# Tuning a nanobody against a bacterial virulence factor domain protein

Our target is a bacterial virulence factor domain-containing protein: MQEFLARISQRRAASRSGRLRGSGILTRYQILYWKTVPAQVKVFPESGRPLTRLMPDRFQAEIDRMAMEQGLAGTDDYLNQWQWTAKLERSGNPAQVLEALIQELEAEWNSRSSE

And here is the nanobody we start from: QVQLVESGGGLVQPGGSLRLSCVDSRSNFSTNELNWYRQAPGKERELVAALLLAGSQNYADSVKGRFTISRDNAKNTVYLQMRDLKPEDTAVYYCNLVDPFTKKRTPWGQGTQVTVSS

Predicted starting complex, target first:
């Protein structure tokens, strides 16, 4: 779990570092995972409350399926699998960042599931 | 300040039925995973039934086909329908809810006693 979150943070920091400096807004964000399944995105506007958005329903369905298959449903071990990434940044206003992250996480997940 | 109230237990003969209820006064009931546990004298508390966020149902092998977990979000209530009760089902039954985003369980309530007399 920690190694996975560390790799995610490293990959996204590397992707951001390849961007040219601009006048655009940077938005901080975190991703909530259950094991390796993304479940929720949180973005932090410069002012106001954080915005959150659940991944599409099929992600929670996959979490349910994995928890059932692994005998974790209703256990403390299931709870321990929920983890937020470190705070990360990317270009865009909060709404743009939120939508882009959802789409990217879906695309990444779809490429894993098409094996 | 979560206050779970289990009810519906009692004394029944083998083969009987009971419906347990658990009411949660919180506003986030619908986003929790729902569980029923039981504890017989001298035994550890064990999971009986779980209702996951996407609606998947998990049951202990000893109760499959006899017990059904369900929820009513309008009443903030989780149910355990118990049929074909056996003496080995005798225990105190507890509901326990889990907020997956905060990783917090509700505090354990006093439970409701189910006694199946042989």
């Amino acid at each position: 779990m920690q190694e996975f979150l560390a790799r995610i943070s490293q990959r996204r920091a590397a992707s951001r570092s390849g961007r040219l400096r601009g006048s655009g807004i940077l938005t901080r964000y975190q991703i909530l995972y259950w094991k390796t399944v993304p479940a929720q995105v949180k973005v932090f506007p410069e002012s106001g409350r954080p915005l959150t958005r659940l991944m599409p329903d099929r992600f929670q369905a996959e979490i349910d399926r994995m928890a059932m298959e692994q005998g974790l449903a209703g256990t403390d071990d299931y709870l321990n699998q929920w983890q937020w990434t470190a705070k990360l940044e990317r270009s865009g206003n909060p709404a743009q960042v939120l939508e882009a992250l959802i789409q990217e996480l879906e695309a990444e997940w779809n490429s894993r599931s098409s094996e | 300040q979560v206050q779970l109230v289990e009810s519906g237990g009692g004394l029944v003969q083998p083969g009987g039925s009971l419906r347990l209820s658990c009411v949660d006064s919180r506003s986030n009931f619908s986003t929790n995973e729902l569980n029923w546990y039981r504890q017989a004298p001298g035994k550890e508390r064990e999971l009986v039934a779980a209702l996951l966020l996407a609606g998947s149902q998990n049951y202990a092998d000893s109760v499959k086909g006899r017990f059904t977990i369900s929820r009513d979000n309008a009443k903030n209530t989780v149910y355990l329908q118990m049929r074909d009760l056996k003496p080995e089902d005798t225990a105190v039954y507890y509901c326990n809810l889990v907020d997956p985003f905060t990783k917090k369980r509700t505090p354990w309530g006093q439970g409701t006693q189910v006694t199946v007399s042989s």

We number each chain sequentially, without an antibody numbering scheme. All the structures and effects we discuss come from computation, with none measured by experiment.

Let's look at the site. The binder's CDR2 lies along a target helix carrying Q60, A61, D64 and M68. The binder's framework meets the target loop at G74, and its CDR1 touches target Y78. CDR3 reaches the target's helical D76 and L79 and the strand residues L32 and W82. We compare each variant with the working design, the best one so far.

## L52V, L53M and F101Y

For this variant, the interface is predicted to bind far worse. Binder L52 originally rests on target D64, M68 and A73, binder L53 on Q60, and binder F101 on target L32 and L54. The variant has no reliable pose, so we cannot tell which contact matters, and we keep the starting design.

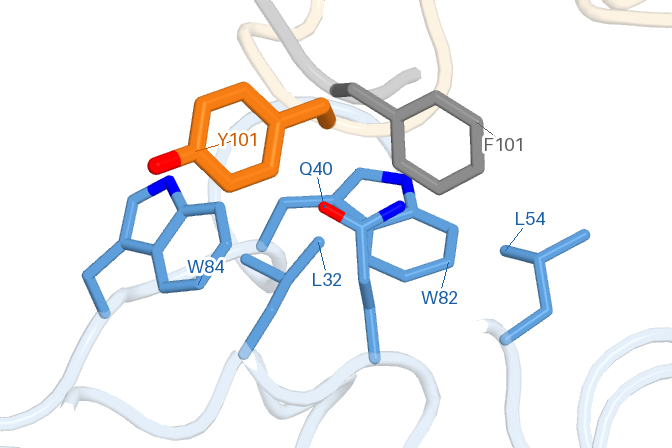
F101Y, with the variant overlaid on the earlier pose, shows the old side chain in gray, the new in orange, and target residues including L32, L54 and W82 in blue. The close-ups each come from a single predicted structure, whose polar contacts are dashed; a bond that most other predictions lack is treated as absent in the text.

## S56A and F101Y

Think of this pair as a predicted upgrade to binding. Binder A56 gives up serine's side-chain hydrogen bond to target D64 but keeps the backbone bond and the packing on D64 and M68. Binder Y101 stays on target L32 and trades L54 for W82, plausibly a good aromatic partner.

Both mutations enter the working design. Since tyrosine is tolerated here, suspicion for the previous result shifts to binder positions 52 and 53.

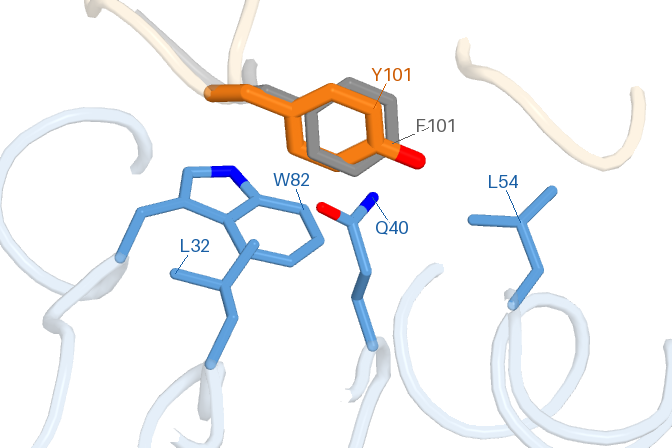
F101Y is shown with target L32, Q40, L54 and W82.

## A56M and N58M

Our model estimates that these mutations diminish binding. Binder M56 reaches target R65 but loses its backbone bond to D64. Binder M58 still packs on target M68 and A73, without asparagine's bond to the A73 backbone. Extra greasy bulk seems a poor trade for those hydrogen bonds, and we keep neither.

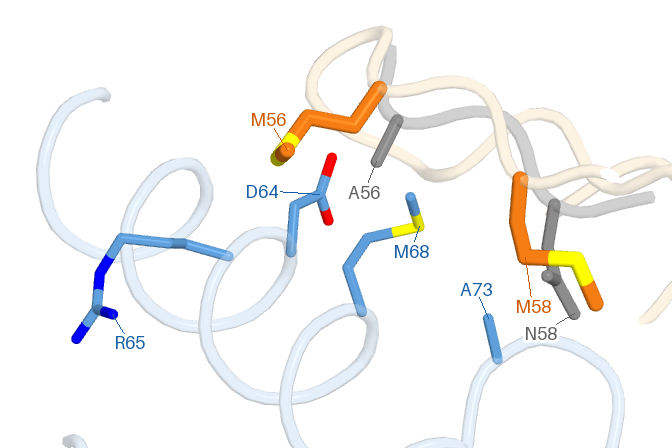
A56M and N58M are shown with target D64, R65, M68 and A73.

## E33L, A54T and N58D

For this variant, the modelled interface binds better. Binder L33 keeps the packing on target Y78, loses a hydrogen bond to it, and removes a negative charge that started out near target D64. Binder T54 adds a side-chain bond to D64, while binder G55 and A56 lose their backbone bonds to it. Binder D58 stays on target M68 and A73 but drops the bond to A73.

Relief of charge repulsion may help, though we cannot separate the three mutations. All join the working design.

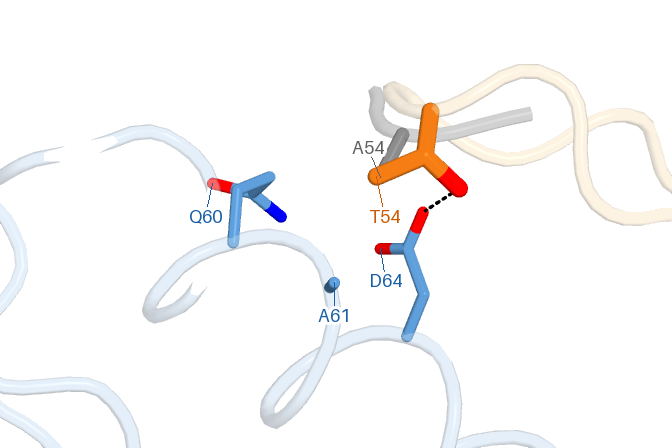
A54T is shown with target Q60, A61 and D64.

## L53H and D58E

Think of these as a large predicted downgrade, with no dependable pose. Binder L53 had packed on target Q60 and bonded to D64 through its backbone, while binder D58 lay on M68 and A73. A polar ring may substitute poorly for leucine, but the longer acid could also be responsible. We discard both.

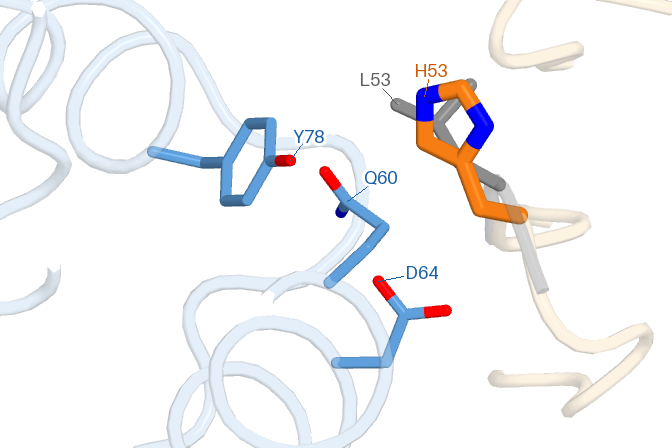
L53H is shown with target Q60, D64 and Y78.

## F29I, D58N and Y101F

Our model estimates that this trio sharply diminishes binding, and it finds no convincing pose. Binder F29 had no steady target contact, though it may support CDR1. The other mutations restore starting residues, facing target M68 and A73 at binder position 58, and L32 and W82 at 101. The contacts don't explain the drop, and the working design stands.

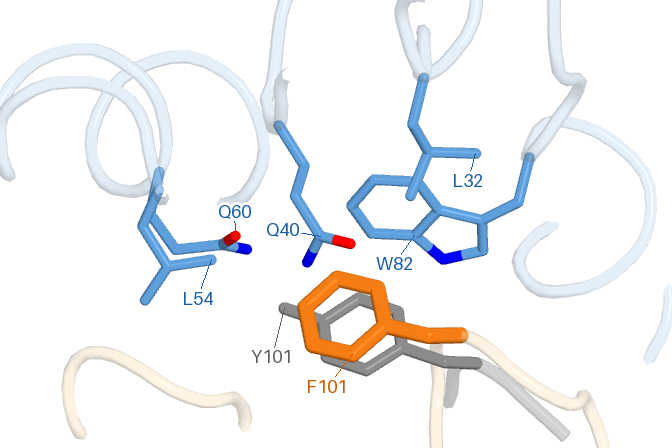
Y101F is shown with target L32, Q40, L54, Q60 and W82.

## L52I and T54K

For this variant, predicted binding is far worse, again without a trustworthy pose. You might expect lysine to like target D64, but binder position 54 sits against Q60, A61 and D64, perhaps with little room to spare. Isoleucine also moves a branch toward the backbone where binder L52 meets target D64, M68 and A73. Neither stays.

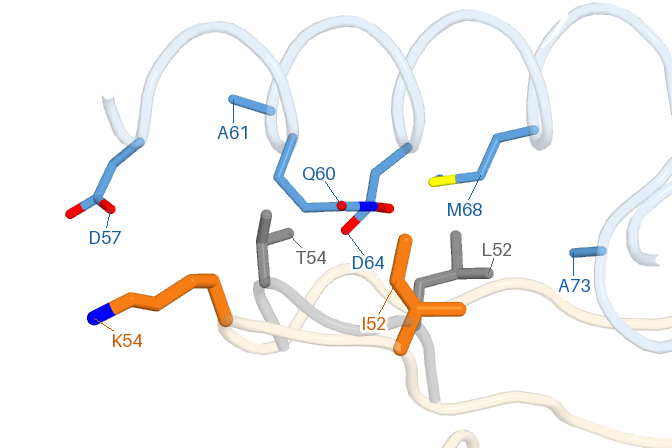
T54K and L52I are overlaid on the earlier pose, with target Q60, A61, D64, M68 and A73.

## T54S and Y101G

Think of this pair as a major downgrade in predicted binding. Binder S54 keeps both bonds to target D64 but loses touch with A61. Binder G101 gains a backbone bond to target W84 and gives up the ring's packing on L32 and W82. Losing that ring, and loosening the loop with glycine, looks the likelier cost. We leave both behind.

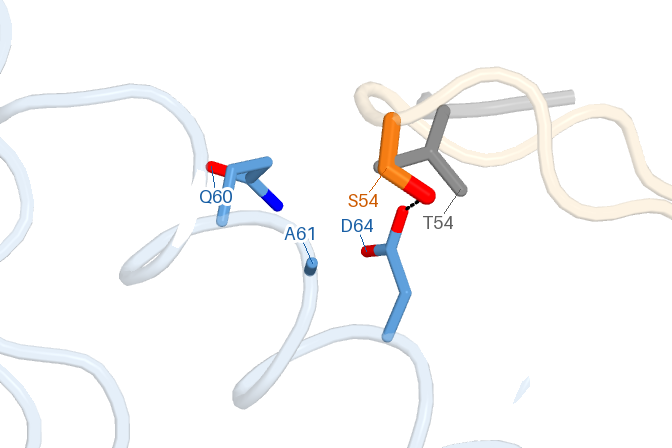
T54S is shown with target Q60, A61 and D64.

## T54A and D58K

Our model estimates that these mutations boost binding. Binder A54 loses the hydroxyl bond to target D64, but binder G55 and A56 recover their backbone bonds to it. Several backbone NH groups can cradle a carboxylate well.

Binder K58 packs on target A73 and forms no salt bridge, although replacing an acid may suit a site containing D64 and D76. We carry both forward.

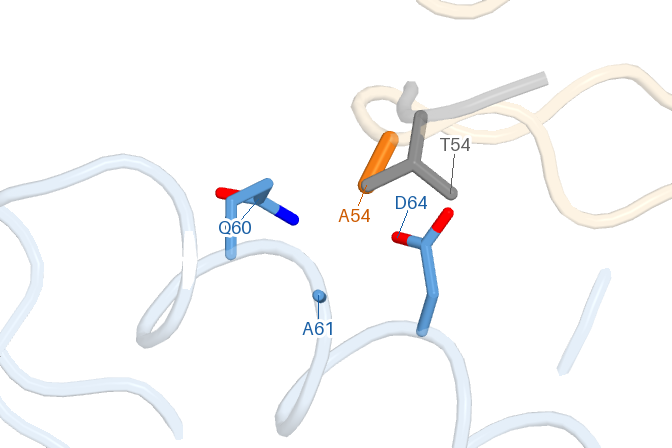
T54A is shown with target Q60, A61 and D64.

## L52I and G55N

For this variant, the interface is expected to bind far worse. Yet binder I52 adds target M68 to its contacts with D64 and A73, binder N55 keeps the backbone bond to D64, and binder L53 gains contacts too. So the contacts offer no explanation. Replacing glycine or leucine may strain the turn, and we keep neither mutation.

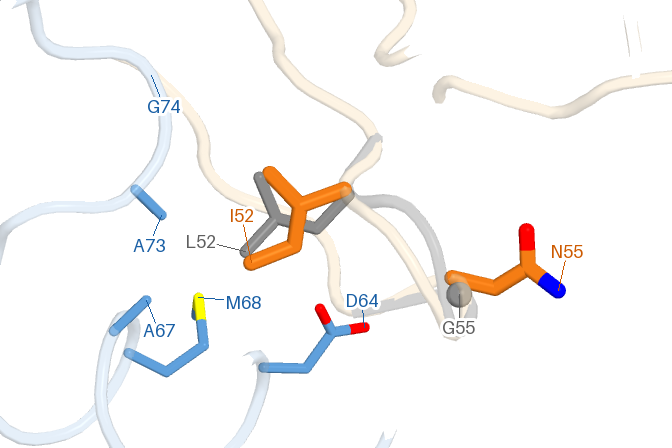
L52I and G55N are shown with target D64, M68 and A73.

## L33I and L53V

Think of these as a predicted downgrade. Binder I33 still packs on target Y78, and binder V53 on Q60. With the partners unchanged, we can only guess that side chains branched near the backbone fit less comfortably. Both leucines remain in the working design.

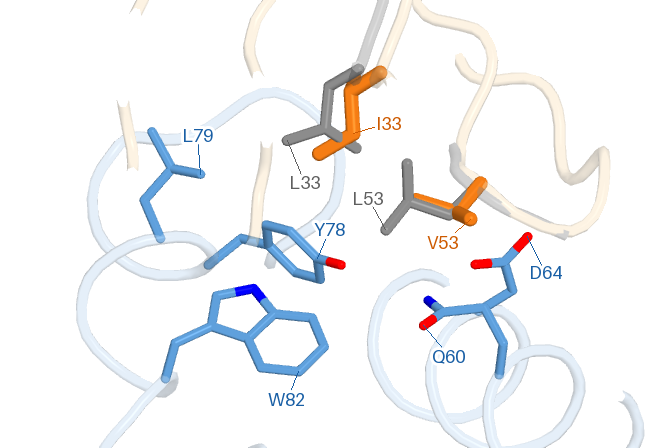
L53V and L33I are shown with target Q60, D64 and Y78.

## L33Y, L52W and L53R

Our model estimates that this set greatly diminishes binding, leaving no credible pose. The three binder leucines had covered target Y78, D64, A73 and Q60. Every replacement is larger, so crowding is a reasonable suspicion, and none is kept.

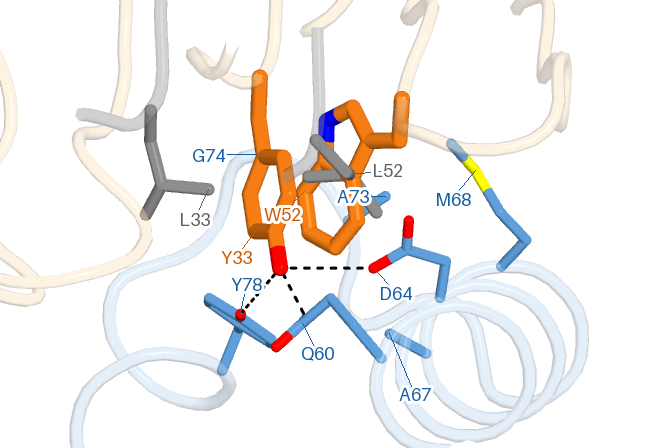
L52W and L33Y are shown with target D64, M68, A73 and Y78.

## L33D and A54V

For this variant, computed binding is far worse, and the pose is uncertain. Binder D33 replaces a leucine on target Y78 with an acid, possibly reviving the repulsion with D64. Binder V54 adds nonpolar bulk where alanine met target Q60, A61 and D64. We drop both.

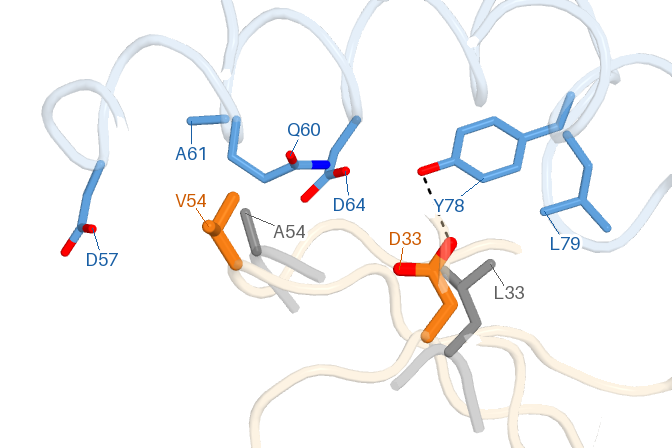
A54V and L33D are shown with target Q60, A61, D64 and Y78.

## L33A and K103I

Think of this pair as an upgrade in predicted binding. Binder I103 packs on target W82 and Q83, whereas lysine lay on L79, and a compact hydrophobe plausibly suits the tryptophan. Binder A33 only grazes target Y78, but binder L52 now reaches that ring.

The neighbours adjust as well. Binder Y101 leaves target L32 and W82 for K42, T52 and W84, binder A50 meets target A73, and binder Y37 regains a bond to the G74 backbone. Both mutations enter the working design, with the credit shared.

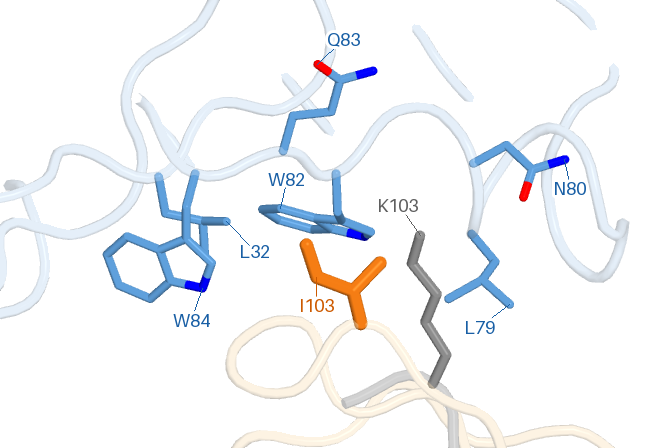
K103I is shown with target L79, W82, Q83 and W84.

## Q57T, K58N and K104E

Our model estimates that these mutations leave binding about the same. Binder positions 57 and 104 only brush target M68 and L79, respectively, before and after. Binder N58 keeps the packing on target M68 and A73 and adds a bond to the A73 backbone, while binder L52 loses M68. These positions appear forgiving, and the working design is unchanged.

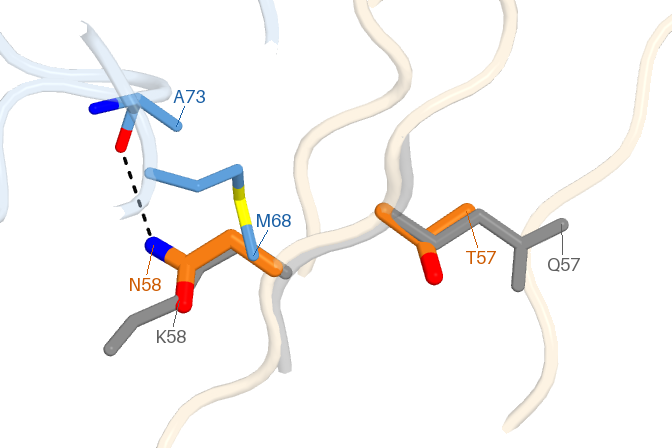
K58N and Q57T are shown with target M68 and A73.

## A54V, V98A and R105K

For this variant, the predicted interface binds worse. Binder V54 keeps alanine's contacts, but binder G55 and A56 lose their bonds to target D64, as they did with threonine at 54. Binder A98 gives up most of valine's packing on target Y78 and L79, while binder K105 preserves the salt bridge to D76. Either loss could matter, and we adopt none of the three.

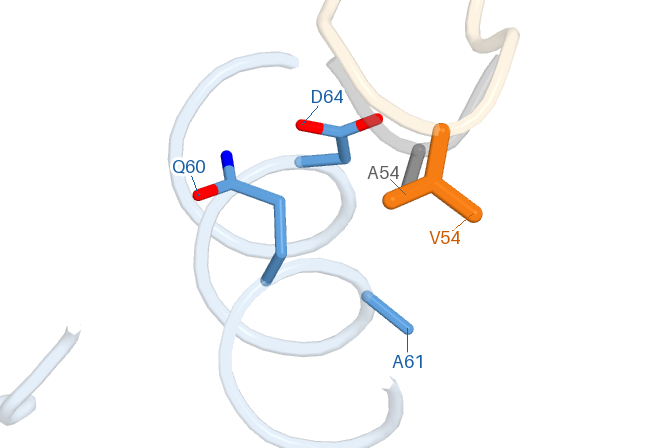
A54V is shown with target Q60, A61 and D64.

## K58N and Y101F

Think of these as a steep downgrade to modelled binding. Binder N58 again bonds to the target's A73 backbone. Binder F101 keeps target T52 but shifts toward Q40 and L54, losing K42 and both the packing and the backbone bond with W84. Binder P100 also leaves target W82.

Because K58N appeared in a neutral variant, Y101F is the likelier cause, even though no hydrogen bond from the tyrosine hydroxyl is seen. We keep neither.

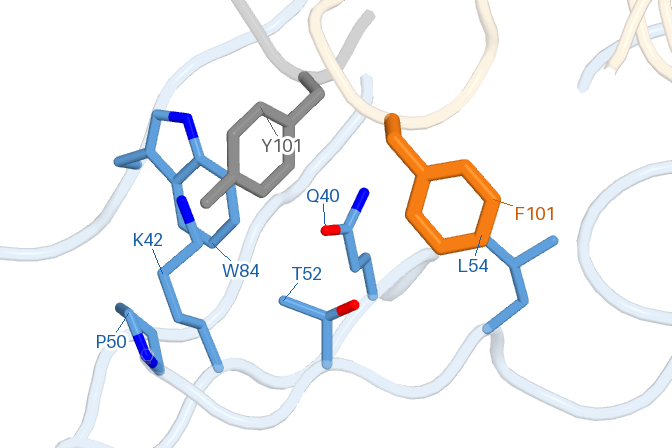
Y101F is shown with target Q40, K42, T52, L54 and W84.

## The resulting design and what the target wants

Our best design carries E33A, S56A, N58K, F101Y and K103I. It has a confidently modelled interface and is predicted to bind far better than the start.

Here is its sequence: QVQLVESGGGLVQPGGSLRLSCVDSRSNFSTNALNWYRQAPGKERELVAALLLAGAQKYADSVKGRFTISRDNAKNTVYLQMRDLKPEDTAVYYCNLVDPYTIKRTPWGQGTQVTVSS

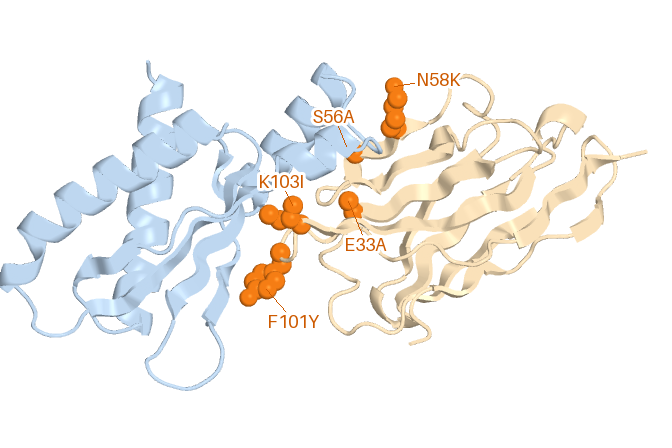
The whole final complex shows the target in pale blue, the binder in pale orange, and side chains that differ from the start as orange spheres.

So what do the predictions favor? Our mutations came in groups, so read these as tendencies. At the centre, target D64 takes backbone hydrogen bonds from the binder's small A54, G55 and A56. Threonine is workable at 54, but variants with valine or lysine there fare worse. The predictions also favor leucine at binder 52 and 53, against the target helix, since every variant replacing either loses ground.

In the binder's CDR3, they favor V98 on target Y78 and L79, P100 and a hydrophobic I103 on W82, tyrosine at 101 beside W84, and a positive charge at 105 for D76. Binder Y37 and L47 hold the target loop at G74. Binder position 33 does best small and uncharged, while 58 accepts lysine or asparagine against target M68 and A73.

Finally, the predictions argue against an acid at binder 33, extra bulk in the CDR2 turn, and phenylalanine or glycine in place of Y101.